Target, peptide methionine sulfoxide reductase MsrA: MSDASHDDELETATLGGGCFWCVEAVLKELDGVRSVTSGYAGGHVEDPSYEAVCRGETGHAEVVQVAFAPETIAFRDLLEVFFTIHTPTTLNREGPDVGSQYRSAVYYHNDEQRRVVESVIGELEPLYDDDIVTEVEPLETFYPAEEYHQDYFDKNPSDTYCTVNVNPKLSKLREKHAELLA

Starting binder, a nanobody of 126 residues: QVQLVESGGGLVQAGGSLRLSCAVSGRNIHRMATGWFRQAPGKEREFVAGITAFGGTTYVADSAKGRFTISRDNAKNSVYLQMDSLKPEDTALYYCAAGYLSPDAEPSEFADADYWGQGTQVTVSS

Predicted starting complex, target first:
Amino acid sequence: MSDASHDDELETATLGGGCFWCVEAVLKELDGVRSVTSGYAGGHVEDPSYEAVCRGETGHAEVVQVAFAPETIAFRDLLEVFFTIHTPTTLNREGPDVGSQYRSAVYYHNDEQRRVVESVIGELEPLYDDDIVTEVEPLETFYPAEEYHQDYFDKNPSDTYCTVNVNPKLSKLREKHAELLA
Amino acid sequence: QVQLVESGGGLVQAGGSLRLSCAVSGRNIHRMATGWFRQAPGKEREFVAGITAFGGTTYVADSAKGRFTISRDNAKNSVYLQMDSLKPEDTALYYCAAGYLSPDAEPSEFADADYWGQGTQVTVSS
């Protein structure tokens, strides 16, 4: 007897594309995304603080971990939005944010995710003048960021950083992927 | 490479005003705690004013409360200290400080800032 409950069919993805406030704010707008948690992955320090990550001492990227319903939004669709809203060709930088923590990264949870992300990158590569430099590695450990980072845009919609950096990404989402919005 | 460059110091008569500026290069100050310290000859460096990361909380030392105002301009990546009603006791070398501190950092933690300027002299004559 199949168990078809809504919550029993969730898949998880771990994605870094610059400041995690920005990526969180965009991905939370997608139909089929159930939760988005800001955090750290890809480095060597256990239980890192935001401050240590900012100092470049941990090797971690800022990431979001996304729980999504694949029947509603496929991992490939999630990746298309992800690559739309950040610049995957700039090493250790996303727009005005410079540092290894802002690198483009996908930390895959299984071999199918690895295959899909490599396929998406292959399709996107011809569209850019520069090489895609996204780090594609297996996820080892995801460390949730401090509570004050979670839902930051929702909590601080008039914050100057958010209005300057998040709102343009939301506008691009609405322009290019309206069919995926909740 | 992070650099903090203070300016705006000088000689002023008691009761006067000065505005200190600190230009930060190499890092985005929005994510940093930023503040001002001062050191008079023969005394320890002391906290004057600070703003926590993300512009959350502003602190001003008791000796300057009501007279000094700290502000920040993220577009210019600069921190300012408006000093009004200056007293001879305010005479000191004023240092800008910036660092990665928790957004709930207390004033005592600003001394642990990662980056410091060279200082700008403020001299208040009677």

The site on MsrA combined helical residues (W21, Y50, E51, C54, R55, Y148, H149, Y152, T160, Y161) with loop residues (C19, P96, D97, V98, Y102, D159), making a largely aromatic surface with scattered charges. The nanobody approached it with all three of its binding loops, CDR1 to CDR3. Numbering is sequential along each chain and follows no antibody scheme. All structures were computed, and every effect on binding was a judgement from a modelled interface, never a measurement.

## Design 1: Y100→F

The prediction was that Y100→F, in CDR3, weakened binding. The tyrosine had rested against the target's E51, C54 and R55, with a backbone hydrogen bond to R55. Phenylalanine lacks only the hydroxyl, yet this variant could not be placed with confidence, so its contacts were unknown. The starting sequence remained the working design.

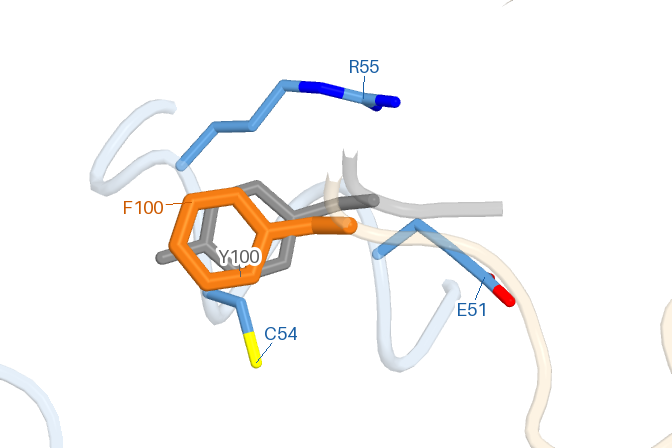
Y100→F beside the target's E51, C54 and R55, with the old side chain in gray, the new one in orange and target residues in blue. Dashes in these pictures mark polar contacts in a single prediction; some don't hold up in repeat predictions, and the text doesn't count them.

## Design 2: S102→G

With S102→G in CDR3, the binder appeared to match the working design in predicted binding. The serine's backbone had hydrogen-bonded to the target's E51, which glycine only grazed. Meanwhile the binder's H30 gained contact with the target's W21 and a hydrogen bond to D159, perhaps offsetting the loss. The swap was not kept.

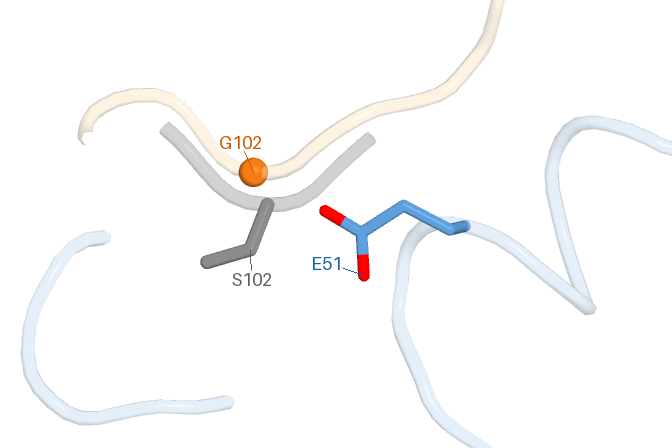
S102→G beside the target's E51.

## Design 3: H30→F

In the H30→F variant, the modelled hold on the target was far stronger. Histidine at this CDR1 position had leaned on the target's Y161, whereas phenylalanine lay against both Y161 and W21. A larger, nonpolar ring probably suited these aromatic neighbours better.

Elsewhere, the binder's R27 gained a hydrogen bond to the backbone of the target's C54, and the binder's F54 reached the target's Y148, although the bond from the binder's S102 to E51 disappeared. This became the working design.

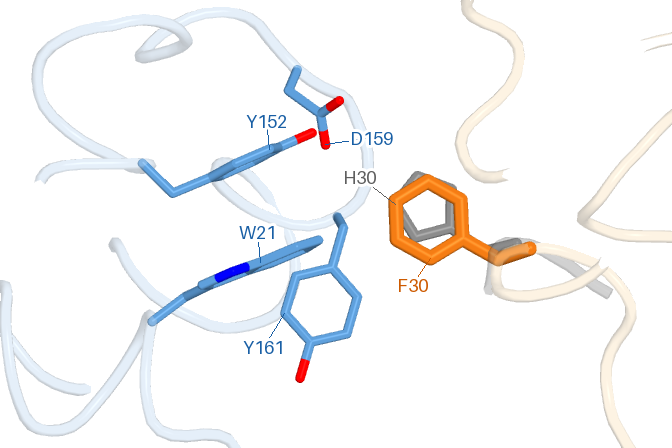
H30→F among the target's W21, Y152, D159 and Y161.

## Design 4: F30→Y and F54→I

When F30→Y in CDR1 and F54→I in CDR2 were introduced together, the computed verdict was a large impairment. Tyrosine kept the packing on the target's W21 and Y161 and added hydrogen bonds to Y152 and D159. Isoleucine retained the target's W21 and Y50 and picked up Y152, but lost Y148 and H149.

New hydrogen bonds need not pay, since polar groups must shed water to form them, and a branched side chain cannot reproduce a flat ring. Either swap could have been responsible, and both were dropped.

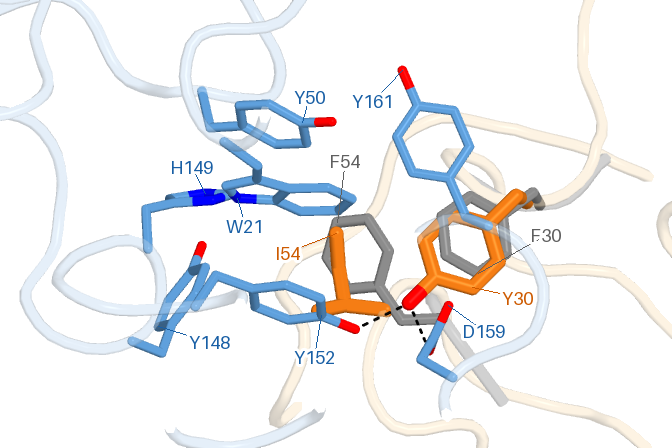
F30→Y and F54→I among the target's W21, Y50, Y148, H149, Y152, D159 and Y161.

## Design 5: R27→Q and L101→A

R27→Q in CDR1, paired with L101→A in CDR3, was expected to weaken binding greatly. Glutamine gave up the arginine's hydrogen bond to the target's C54 backbone and merely brushed V98. Alanine, like the leucine before it, made only glancing contact.

Further away, the binder's F54 lost the target's Y148 and H149, and the binder's Y100 lost its backbone bond to R55. This suggested a wider shift in fit that could not be assigned to either swap alone. Neither was kept.

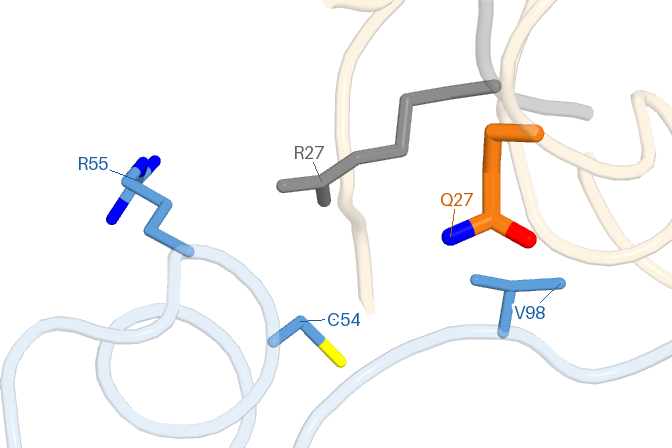
R27→Q near the target's C54, R55 and V98.

## Design 6: Y100→E

With Y100→E in place, the binder appeared to fall far below the working design in predicted binding. No reliable arrangement of the complex emerged. Glutamate might have paired with the target's R55, but it removed the ring that had covered E51, C54 and R55 and put a negative charge near E51. It was discarded.

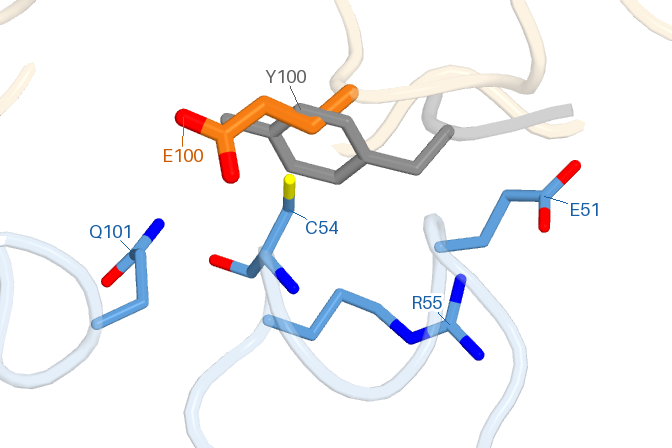
Y100→E near the target's E51, C54, R55 and Q101.

## Design 7: Y100→F with F30 present

In the Y100→F variant of the working design, the predicted hold was weaker. This time phenylalanine reproduced the tyrosine's packing on the target's E51, C54 and R55, as well as the backbone bond to R55. The contacts therefore did not explain the decline, though the hydroxyl seemed to matter in both backgrounds. Tyrosine stayed.

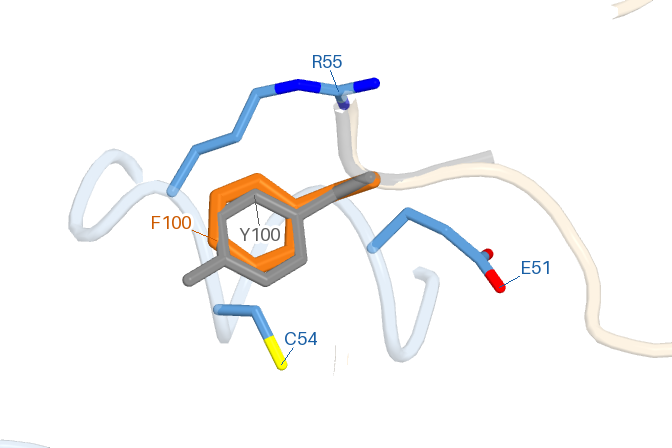
Y100→F against the target's E51, C54 and R55.

## Design 8: R31→M

Once R31→M was introduced in CDR1, the computed result was a severe impairment. Arginine had formed a salt bridge with the target's D97, hydrogen-bonded to its Y50, Y102 and Y161, and lain against that same Y102. Methionine offers length but no comparable hydrogen-bond donor, a plausible reason why the model found no trustworthy placement. The swap was rejected.

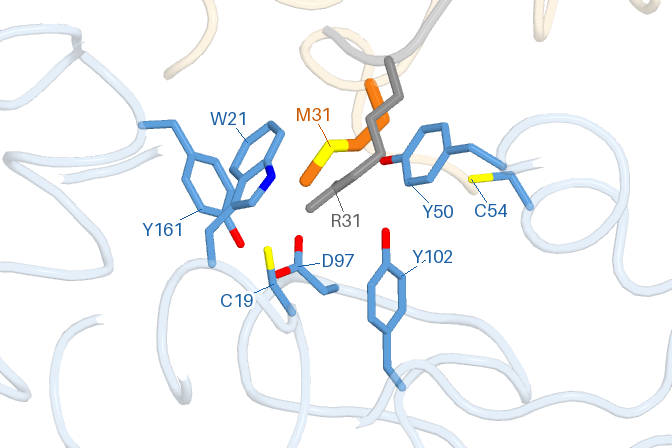
R31→M near the target's Y50, D97, Y102 and Y161.

## Design 9: S108→D and A113→S

The expectation for S108→D with A113→S was that binding stayed about the same. Neither CDR3 position touched the target consistently, before or after, so the added charge and hydroxyl had no evident partner there. The working design was unchanged.

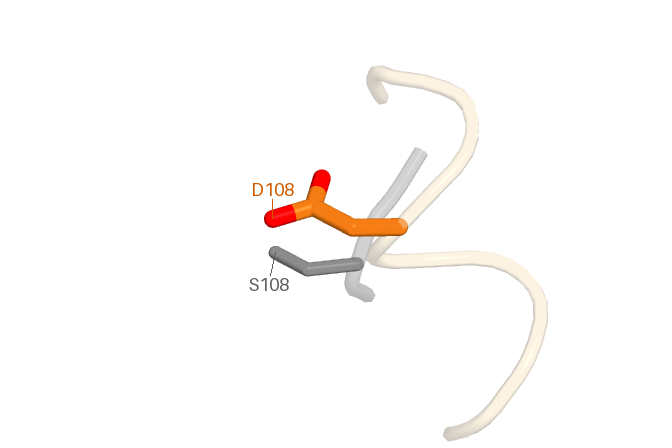
S108→D, with no target residue close enough to be drawn.

## Design 10: R31→S

With R31→S, the binder was predicted to underperform the working design by a wide margin, and its position on the target was uncertain. Serine can form hydrogen bonds, but it was probably too short to reach the arginine's partners, the target's Y50, D97, Y102 and Y161. It was not carried forward.

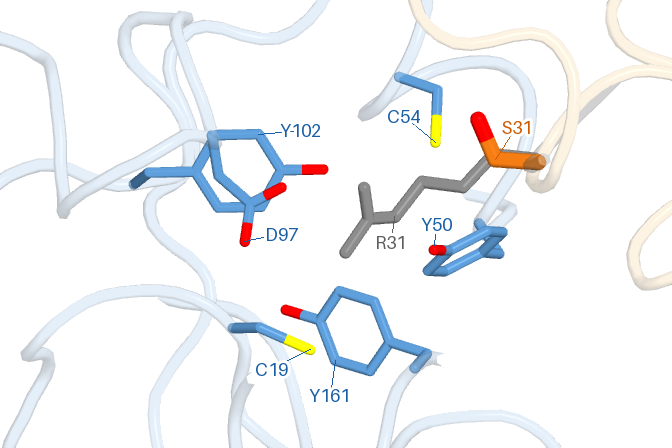
R31→S, laid onto the earlier design's pose, near the target's Y50, D97, Y102 and Y161.

## Design 11: R31→H

In the R31→H variant, the computed hold on the target was stronger. Histidine hydrogen-bonded to the target's Y50 and D97 and settled against Y161, while the salt bridge and the contacts with the target's Y102 were lost. The binder's nearby N28 gained a hydrogen bond to D97 too.

Read alongside methionine and serine, this suggested that the position needed hydrogen bonding at sufficient reach, but not necessarily a full positive charge. Histidine's ring may also have suited the aromatic surroundings. This became the working design.

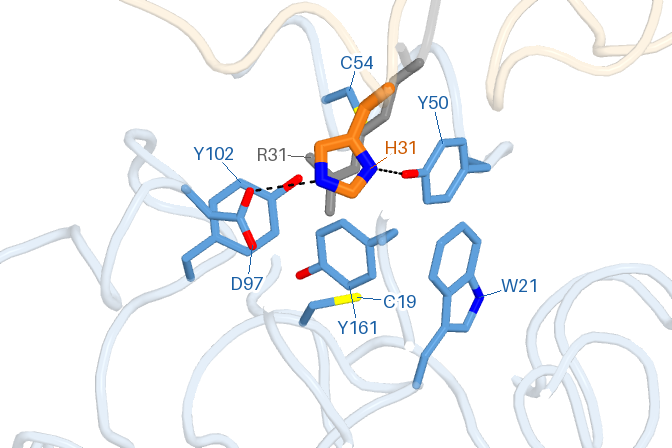
R31→H among the target's W21, Y50, D97, Y102 and Y161.

## Design 12: A53→P and S102→P

When A53→P in CDR2 and S102→P in CDR3 were introduced, the predicted verdict was improvement. The binder's position 53 had no lasting target contact in either form. Its P102 packed against the target's E51, which serine had only skimmed, and its H31 gained contact with the target's W21.

Proline restricts the backbone and may have steadied either loop in a useful shape, but the two contributions could not be separated. Both swaps entered the working design.

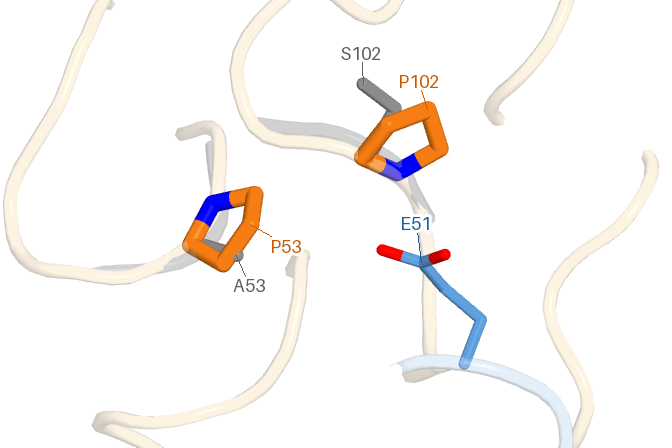
A53→P and S102→P, with the target's E51.

## Design 13: F54→L and D114→W

F54→L together with D114→W was predicted to weaken binding sharply, and the model settled on no dependable complex. The binder's F54 had nestled among the target's W21, Y50, Y148 and H149, while its D114, in CDR3, had formed a salt bridge with R55. The swaps removed an aromatic ring and a charge pair at once, so either could have mattered. Both were dropped.

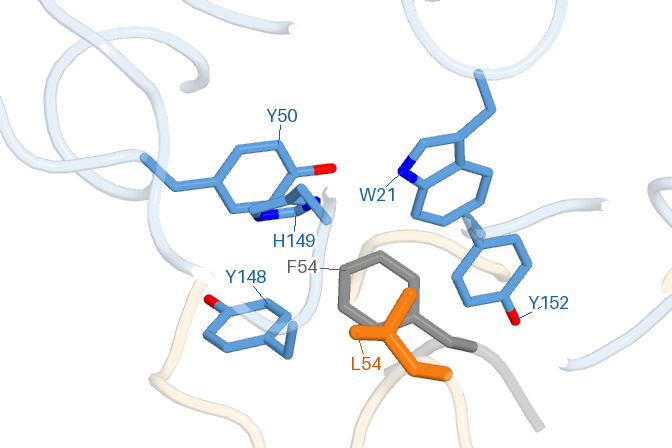
F54→L among the target's W21, Y50, Y148, H149 and Y152.

## Design 14: F54→Y

With F54→Y alone, the binder appeared far inferior to the working design in modelled binding. Tyrosine still lay against the target's W21 and Y148, but it lost H149 and exchanged packing on Y50 for a hydrogen bond. Together with the paired isoleucine and leucine swaps, this was consistent with a pocket closely fitted to a plain aromatic ring. Phenylalanine stayed.

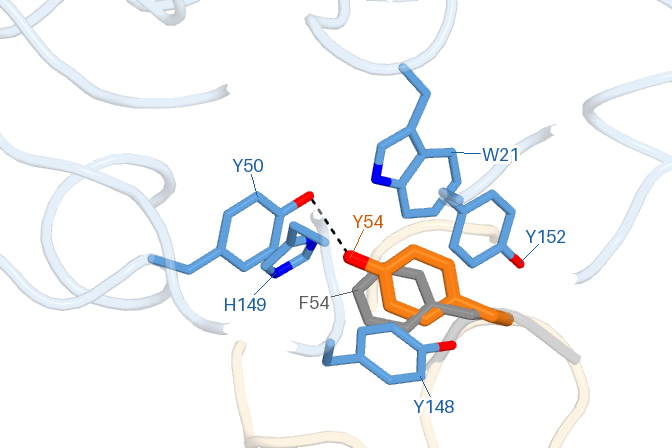
F54→Y among the target's W21, Y50, Y148, H149 and Y152.

## Design 15: Y100→R

In the Y100→R variant, the predicted hold was far weaker, with no convincing placement on the target. Arginine could in principle have paired with the target's E51, but it put a positive charge near R55 and removed the ring that had covered both residues and C54. Neither charge, nor a bare ring, seemed able to stand in for tyrosine. The swap was not kept.

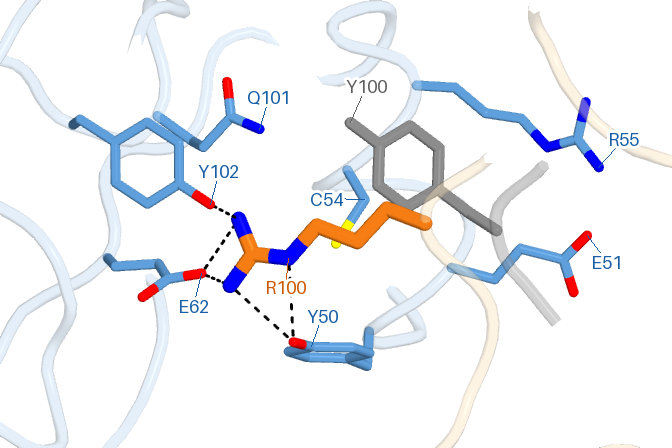
Y100→R near the target's Y50, E51, C54 and R55.

## What the predictions favored

The best design overall was Design 12, which carried H30→F, R31→H, A53→P and S102→P. Its interface was modelled with confidence, and its predicted binding was far better than at the start.

Final sequence: QVQLVESGGGLVQAGGSLRLSCAVSGRNIFHMATGWFRQAPGKEREFVAGITPFGGTTYVADSAKGRFTISRDNAKNSVYLQMDSLKPEDTALYYCAAGYLPPDAEPSEFADADYWGQGTQVTVSS

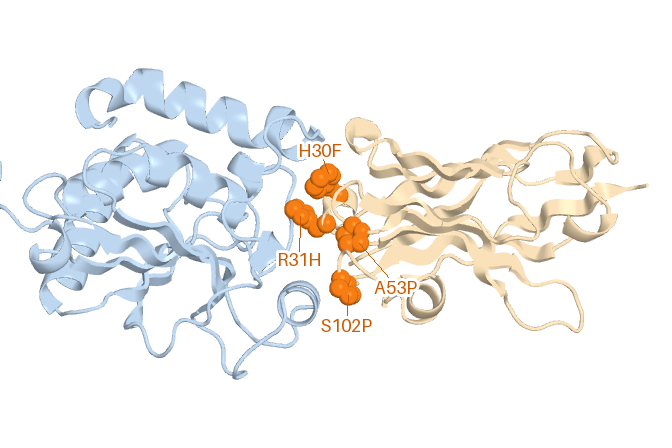
The whole final complex, with the target in pale blue, the binder in pale orange and the side chains that differ from the start as orange spheres.

On the aromatic part of the site, the predictions favored phenylalanine at binder position 30, against the target's W21 and Y161, and at position 54, among W21, Y50, Y148 and H149. Binder position 31 did best with histidine, which combined ring packing with hydrogen bonds to the target's Y50 and D97. The binder's N28 also bonded to D97, and its framework N74 touched the target's T160.

Along the target's E51, C54 and R55, they favored tyrosine at binder position 100, flanked by P102 on E51, P103 on Y148 and D114 paired with R55. P53 and P102 were supported only as a pair, and D114 was never changed alone.

The swaps to avoid were methionine or serine at binder position 31, a hydroxyl on the ring at 54, and a charge or a missing hydroxyl at 100. Aliphatic residues at 54, tyrosine at 30, and R27→Q with L101→A were disfavored only in combinations. Overall, the predictions favored well-fitted rings over the simple addition of polar contacts.